Scientist: The target is an AraC effector-binding domain-containing protein from the Terrabacteria group, possibly a single domain of it. The site is a mostly helical surface, with small contributions from strands and loops.

The target sequence is: MNYEIVELPERAIVGPVIRTGNDQPDCEQKIGGLWARFMGEGLDRSIPGTRVEPYGCFGLYFDYNMTEQTYAMIVGCETTDAAPEGLGSCTIPAGRYAKFEIKNGDVKSSVIEVWNDIWADKELAAQRAYTVDFEAYYPCDPAHADIDIFVALK

The starting minibinder is: GIDVYDVFELIVREFLDRGLPLDEFKDFAKEKFDEYKEKYGVEDQPNFEERLARFLEVYMEFSNIFRRRR

Modelled complex:
């Protein structure tokens, strides 16, 4: 899987928040519940002050705990407005990122394929900053989604 | 605390763990929402059956992002 190194500006994201980890037995269930809350319950349409271009929504992985092998995750919208009660916020830092492109992909299969490639790449692993990694979703059909995945670099 | 979204997640996880056919979800969700509403003190939710059906749909779409299988 090829990637491009890019420089990105700062972005602020607001949405529901969980903490989980890849080795936790309910990781898939917690991530699925997060997305179900965000899209299934209309939070994607109710968060105030959102920017909807070029990306419609985001999935963020941040606040990594390397000892516990856990992280926080937000699914949400870009906005600088204050987070409503019950929602959280995360600022994606300006800086260098490895950008992976998914074009016309099925969301559930394409995203995991890219993450598997990221985890398998030892050269990339040595460069990862573990600040904020994220998936940026273009506004499109989930069965034919355009998605950029960004991995933070040192 | 347990909120309505926690109850929805519990219902869809239990349904999928039991491996029931999808056409049984409506009856399952109604029974479990009535049970868990009482147990956890969550308010009545209008249209909870439709909301749970959509919640299950999105949950299934995104729950496999970090799938681990043997």
């Amino acid at each position: 899987m090829n990637y491009e190194i890019v420089e990105l500006p700062e972005r602020a994201i607001v949405g529901p928040v969980i903490r989980t980890g890849n080795d936790q037995p309910d990781c898939e269930q917690k991530i699925g519940g997060l997305w179900a809350r965000f899209m299934g319950e209309g939070l994607d349409r109710s968060i105030p002050g959102t920017r909807v271009e070029p990306y419609g929504c985001f999935g963020l992985y941040f606040d990594y705990n390397m000892t516990e092998q856990t992280y926080a995750m937000i699914v949400g919208c870009e906005t600088t407005d204050a987070a409503p009660e019950g929602l959280g916020s995360c600022t994606i830092p300006a800086g260098r990122y490895a950008k992976f492109e998914i074009k016309n992909g099925d969301v559930k299969s394409s995203v995991i394929e890219v993450w598997n490639d990221i985890w398998a790449d030892k050269e990339l692993a040595a460069q990862r900053a573990y600040t904020v990694d994220f998936e940026a979703y273009y506004p499109c059909d989930p069965a034919h989604a355009d998605i950029d995945i960004f991995v933070a670099l040192k | 605390g347990i909120d309505v979204y926690d109850v929805f997640e519990l219902i869809v996880r239990e349904f999928l763990d039991r491996g029931l056919p999808l056409d049984e979800f409506k009856d399952f969700a109604k029974e479990k929402f009535d049970e868990y509403k009482e147990k956890y003190g969550v308010e009545d939710q209008p249209n909870f059956e439709e909301r749970l059906a959509r919640f299950l749909e999105v949950y299934m779409e995104f729950s496999n992002i970090f799938r681990r299988r043997r």

Colleague: The binder meets that surface with its first and third helices. All structures and binding changes here come from computation, with no measurement behind them.

Scientist: Binder R13, in the first helix, rests against target Q29. What does R13V do?

Colleague: Predicted affinity is much higher, so this candidate becomes the baseline. V13 keeps the Q29 contact, and binder E9 now reaches Q29 too. Replacing a long, charged side chain with a compact one may let the helix settle closer.

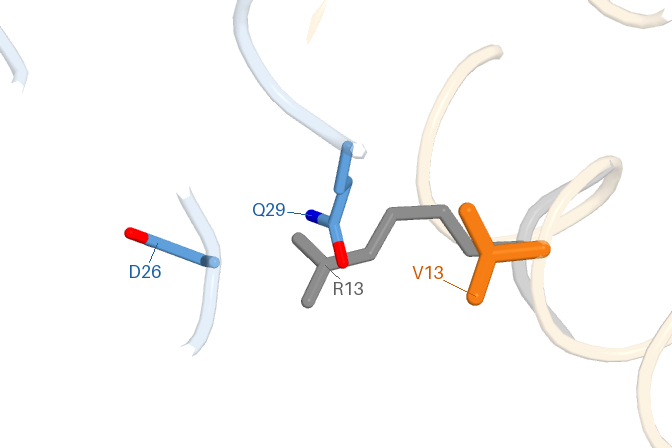
R13V beside target D26 and Q29, with the old side chain gray, the new one orange and target residues blue. Dashes in these pictures mark polar contacts in a single prediction; some don't hold up in repeat predictions, and the text doesn't count them.

Scientist: In the third helix, F55 lies over target G33, A36 and R37, while E61 meets target P142. How about F55Y+E61Y?

Colleague: The pair is predicted to weaken binding. Y55 keeps A36 and hydrogen-bonds to the G33 backbone, but loses R37. Binder Y61 touches K108 and P142, with hydrogen bonds to D106 and the P142 backbone. Burying hydroxyls may cost more than those bonds repay, though either mutation could be responsible.

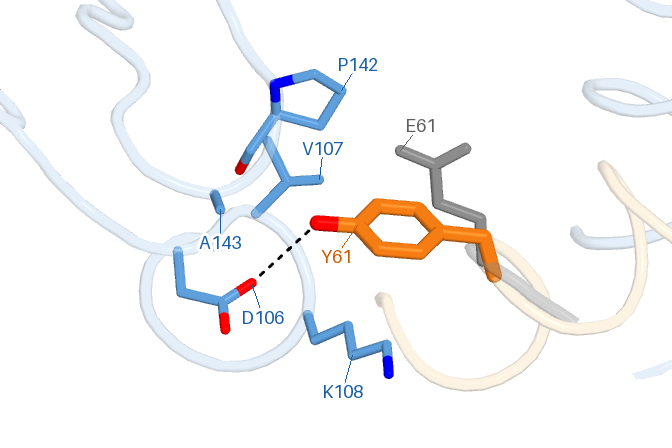
E61Y with target D106, K108 and P142.

Scientist: Binder Y59 covers target Q29, G32 and G33. What happens with Y59L?

Colleague: The predicted effect is strongly negative. Leucine contacts G32 and A36, the binder shifts, and its I65 and R68 lose target V107 and W119, respectively. Glycines leave the target's backbone exposed, and a flat ring probably covers that better than a branched chain.

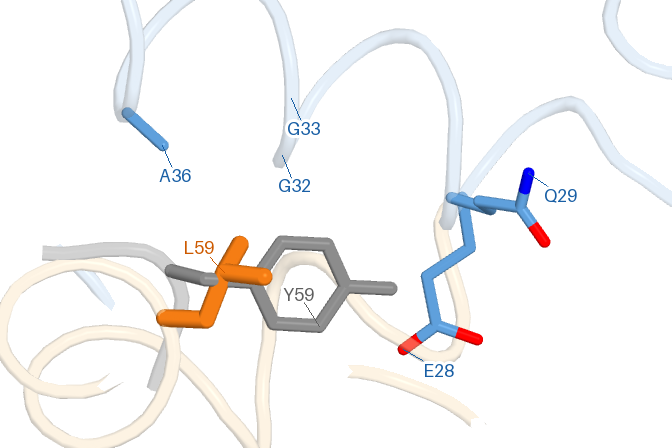
Y59L with target Q29, G32, G33 and A36.

Scientist: Binder R51 forms a salt bridge with target E41, and F62 sits against target W35 and V107. What about R51N+F62M?

Colleague: Predicted affinity is far lower. No reliable bound arrangement emerges, so the new contacts are unknown. Losing the charge pair, the aromatic packing or both could explain it.

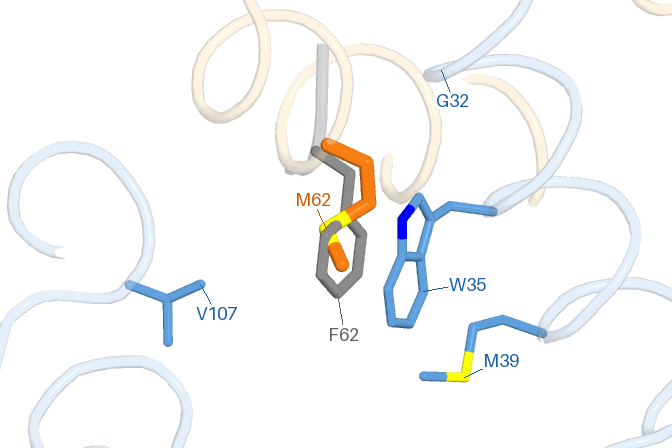
F62M with target W35, M39 and V107.

Scientist: R69, at the end of the third helix, only grazes target E28. And R69M?

Colleague: Predicted binding is essentially unchanged, and the baseline stays. Methionine reaches target I112, but the binder shifts, giving up contacts with V107, W119 and P142. The gain and losses may cancel.

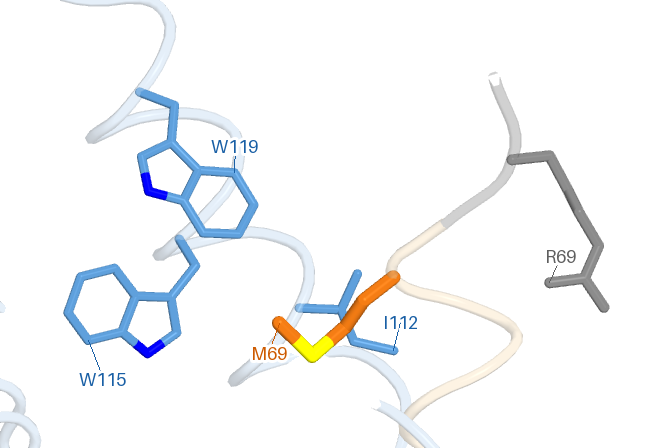
R69M with target I112, W115 and W119, the old binder overlaid on the new pose.

Scientist: What if E61Q removes the binder's charge next to target P142?

Colleague: The predicted effect is neutral. Glutamine touches P142 as glutamate does, suggesting that this contact needs no charge.

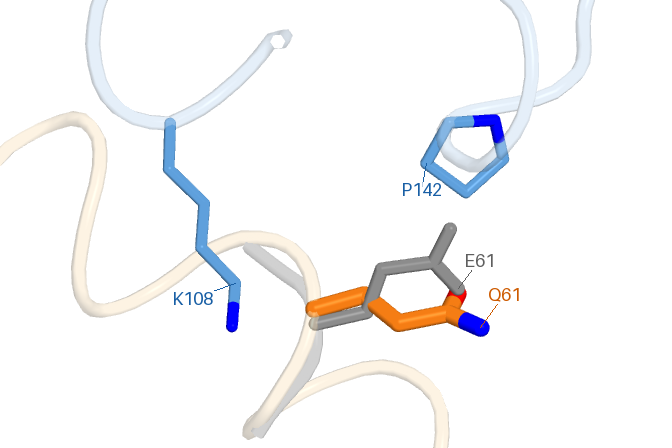
E61Q with target K108 and P142.

Scientist: Binder D3, in a loop, has no lasting target contact, while F66 in the third helix meets target I31 and Y61. How does D3S+F66I fare?

Colleague: Predicted affinity stays about level. S3 likewise finds no steady partner, and I66 only brushes target E28, I31 and I112. The large ring seems dispensable here.

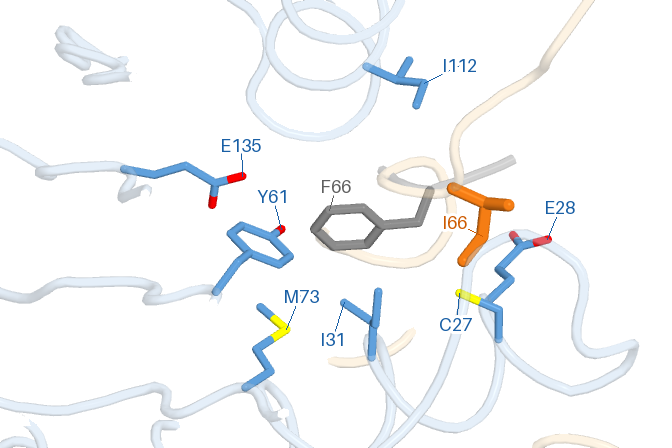
F66I with target E28, I31, Y61 and I112.

Scientist: What about F55D, replacing the binder's ring over target G33, A36 and R37?

Colleague: It is predicted to weaken binding greatly, and the binder cannot be placed with confidence. Despite the positive R37 nearby, aspartate probably sacrifices too much nonpolar surface and is costly to strip of water.

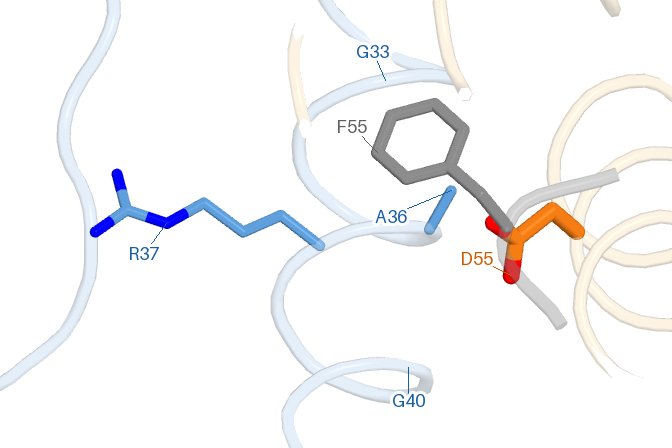
F55D with target G33, A36, R37 and G40.

Scientist: And F66I alone, where the baseline touches target I31 and Y61?

Colleague: There is little change in predicted affinity, so it is not kept. Isoleucine sits against target E28, I31 and G32, while binder E9 gains G33. An aliphatic side chain appears to be an adequate substitute.

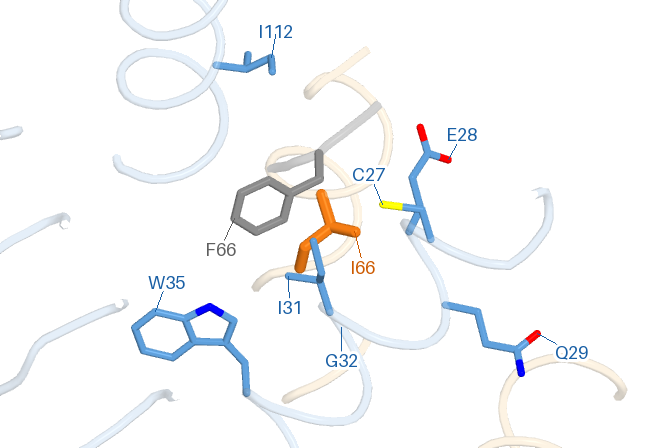
F66I with target E28, I31 and G32.

Scientist: R51K changes the binder's salt-bridge partner for target E41. What follows?

Colleague: Predicted affinity is lower. Lysine holds no consistent contact. Binder F55 loses R37 and I65 loses V107, although E61 gains K108. Positive charge alone seems insufficient, and arginine's longer reach and forked hydrogen-bonding group probably matter.

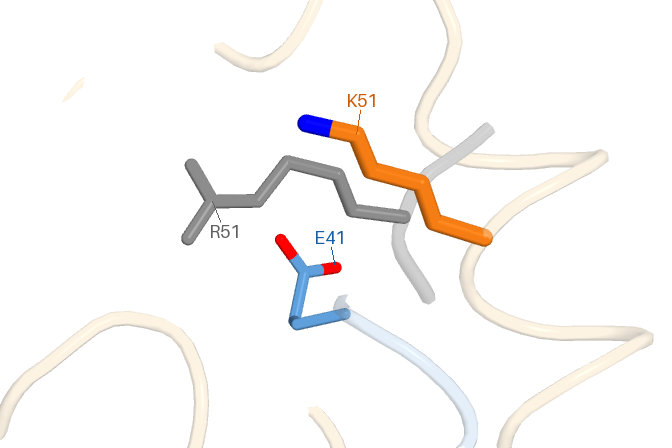
R51K with target E41.

Scientist: Binder E61 touches target P142, and I65, a helical turn along, meets V107 and K108. What does E61D+I65M give?

Colleague: The pair makes no appreciable difference to predicted binding. D61 skims V107, K108 and P142, while M65 keeps V107 and trades K108 for V111. This part of the interface appears to accept different shapes.

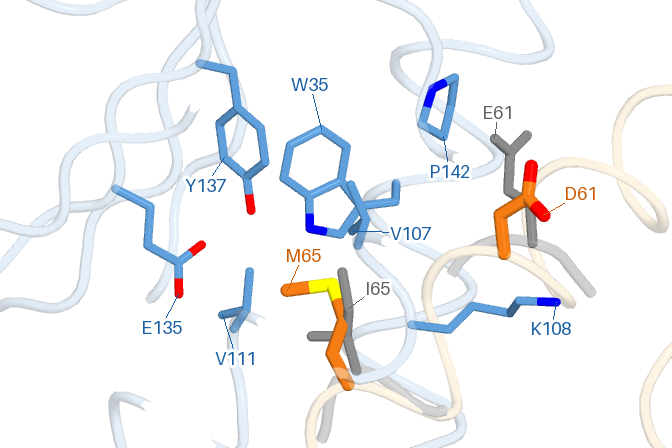
E61D+I65M with target V107, K108, V111 and P142.

Scientist: In the first helix, E9 lies against target Q29 and hydrogen-bonds to the K30 backbone. What about E9D?

Colleague: That has a large negative predicted effect. Aspartate loses the hydrogen bond and scarcely reaches Q29 and G33. Binder E61 also loses P142, though Y5 gains a hydrogen bond to E41. Since the charge is the same, the shorter reach is the likely problem.

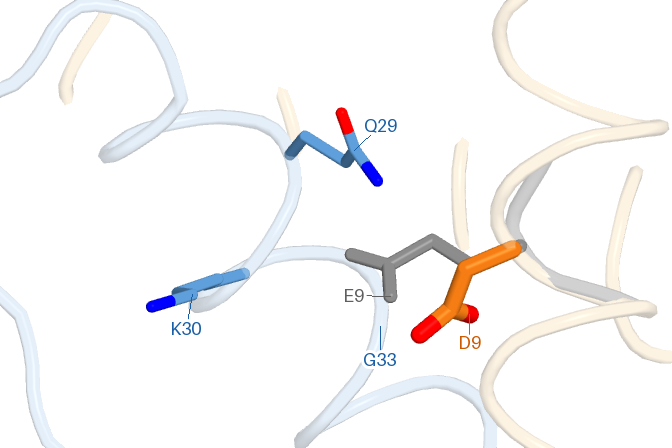
E9D with target Q29, K30 and G33.

Scientist: E9L+F66L replaces that same glutamate at target Q29 and K30, along with the ring at target I31 and Y61. How does it compare?

Colleague: It is predicted to strengthen binding, and both mutations join R13V in the baseline. L9 lies along Q29 and K30, and L66 against I31 and G32. Binder Y5 gains a hydrogen bond to E41, while E61 loses P142 and F62 loses V107. L9 may suit the nonpolar stems of glutamine and lysine, but no candidate separates the two leucines' contributions.

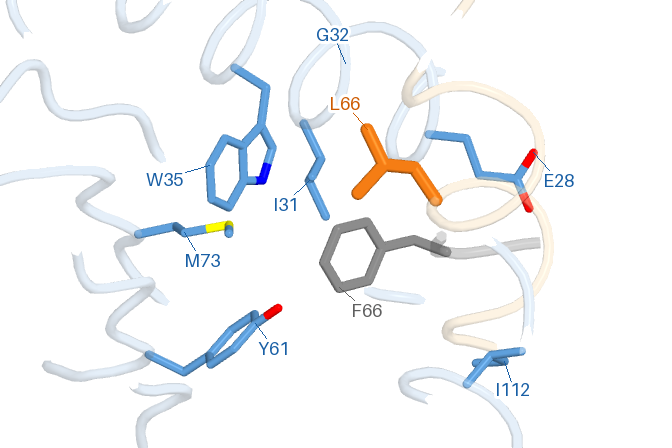
F66L with target I31, G32 and Y61.

Scientist: Binder Y5, in the first helix, now rests on target R37 and E41 and hydrogen-bonds to E41. What does Y5I do?

Colleague: Predicted affinity is sharply lower. Isoleucine touches both residues but cannot make that bond. Binder L9 loses Q29, and F55 loses G33 and R37. Although V58 gains W35 and F62 gains M39, binder E61 approaches the similarly charged D106. The tyrosine may help seat both helices.

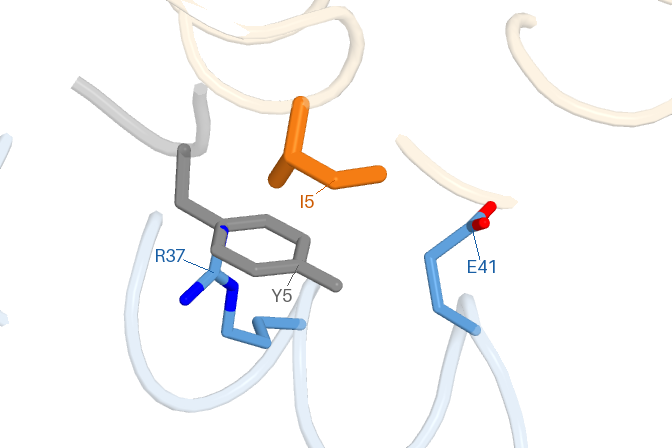
Y5I with target R37 and E41.

Scientist: And Y5N, at that same contact with target R37 and E41?

Colleague: The predicted effect is negative, though less so than with isoleucine. Asparagine keeps R37 but loses E41. A polar group may suit these charged neighbors better than isoleucine does, yet it lacks tyrosine's reach.

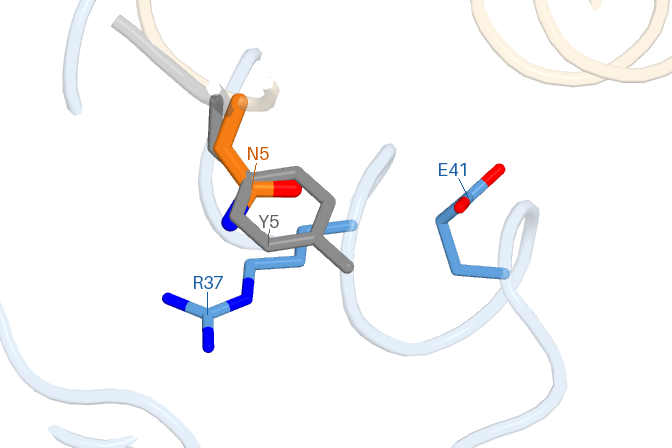
Y5N with target R37 and E41.

Scientist: Binder F55 still covers target G33, A36 and R37, and N64 lightly touches target K108. What about F55I+N64W?

Colleague: Together they are predicted to weaken binding. W64 leans on K108 and binder Y59 gains A36, but I55 leaves the original patch for E41. Uncovering that patch is a plausible cause, although the tryptophan could contribute.

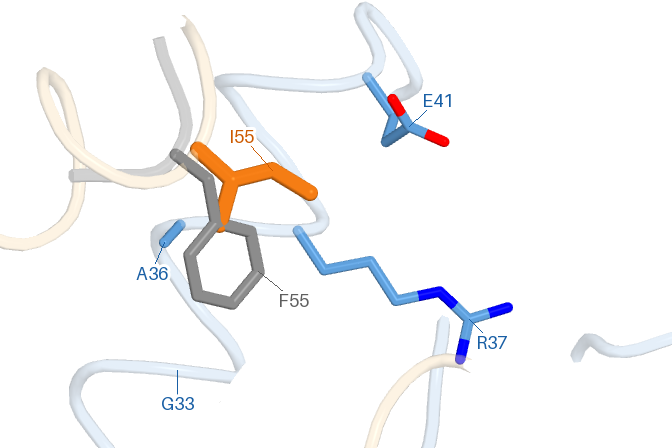
F55I with target G33, A36, R37 and E41.

Scientist: How does F55Y+E61Y fare on this baseline, with F55 on that patch and E61 just brushing target K108?

Colleague: Again, predicted affinity is lower. Y55 leaves G33, spans A36, R37, G40 and E41, and hydrogen-bonds to E41. Binder Y61 meets K108 and P142, while V58 gains W35 and F62 gains V107. However, Y5 loses its E41 hydrogen bond and L9 loses Q29. The added hydroxyl at 55 may pull the ring out of position on both baselines, but neither candidate isolates it.

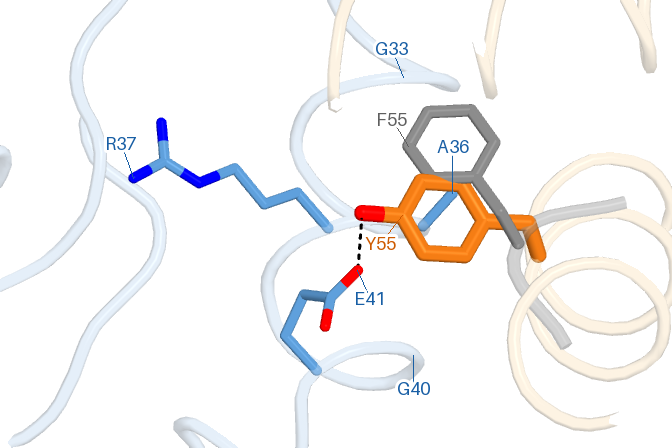
F55Y with target A36, R37, G40 and E41.

Scientist: Binder Y59 lies on target Q29 and G32, and R67 on target E28. What happens with Y59N+R67H?

Colleague: Binding is predicted to weaken substantially. N59 keeps G32 and hydrogen-bonds to the Q29 backbone, while H67 only grazes I112. Binder S63 picks up E28, but Y5 loses its E41 hydrogen bond and V58 loses M39. Given Y59L, the missing ring is the likelier cause, though R67H may add to it.

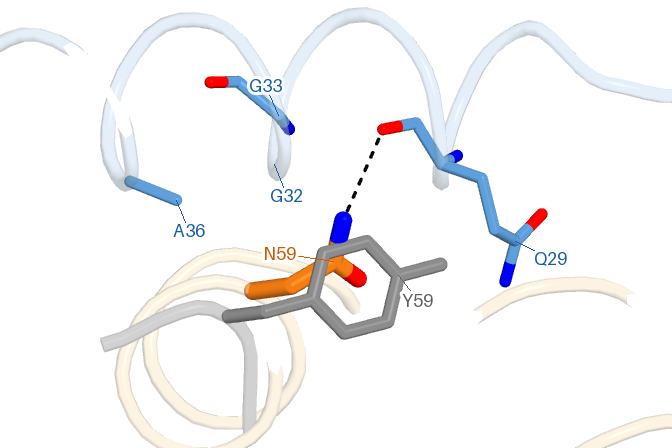
Y59N with target Q29, G32, G33 and A36.

Scientist: Which candidate is best overall?

Colleague: E9L+R13V+F66L, with much higher predicted affinity than the start and a confidently modelled interface. Its sequence is: GIDVYDVFLLIVVEFLDRGLPLDEFKDFAKEKFDEYKEKYGVEDQPNFEERLARFLEVYMEFSNILRRRR

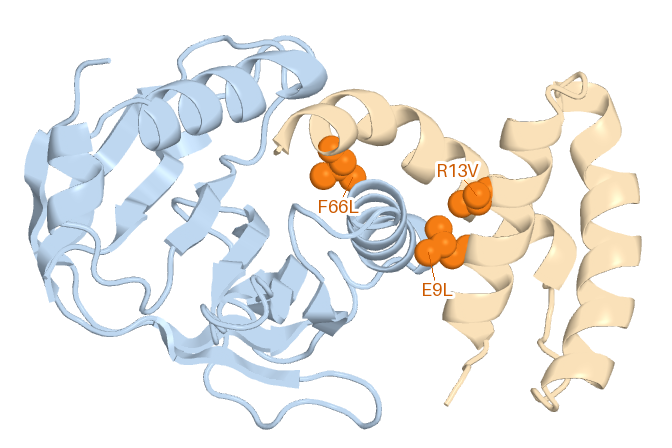
The final complex, with the target pale blue, the binder pale orange and the E9L, R13V and F66L side chains as orange spheres.

Scientist: So what does this target want from a binder?

Colleague: The predictions favor broad coverage of the target helix from Q29 to E41. Binder F55 and Y59 lay flat rings over its glycines and alanine, while R51 and Y5 hold E41 through a salt bridge and a hydrogen bond. Near target Q29, they favor compact valine at binder position 13 and enough reach at 9, where leucine does well together with leucine at 66. Binder F62 meets target W35, but its individual importance is unresolved.

Binder positions 61, 65, 66 and 69 look more tolerant. The predictions argue against removing the rings at 5, 55 or 59, shortening 9 to aspartate, or replacing R51, even with lysine. Nor do they reward paired tyrosines at 55 and 61, whose extra hydrogen bonds seem to matter less than a close fit along the target helix.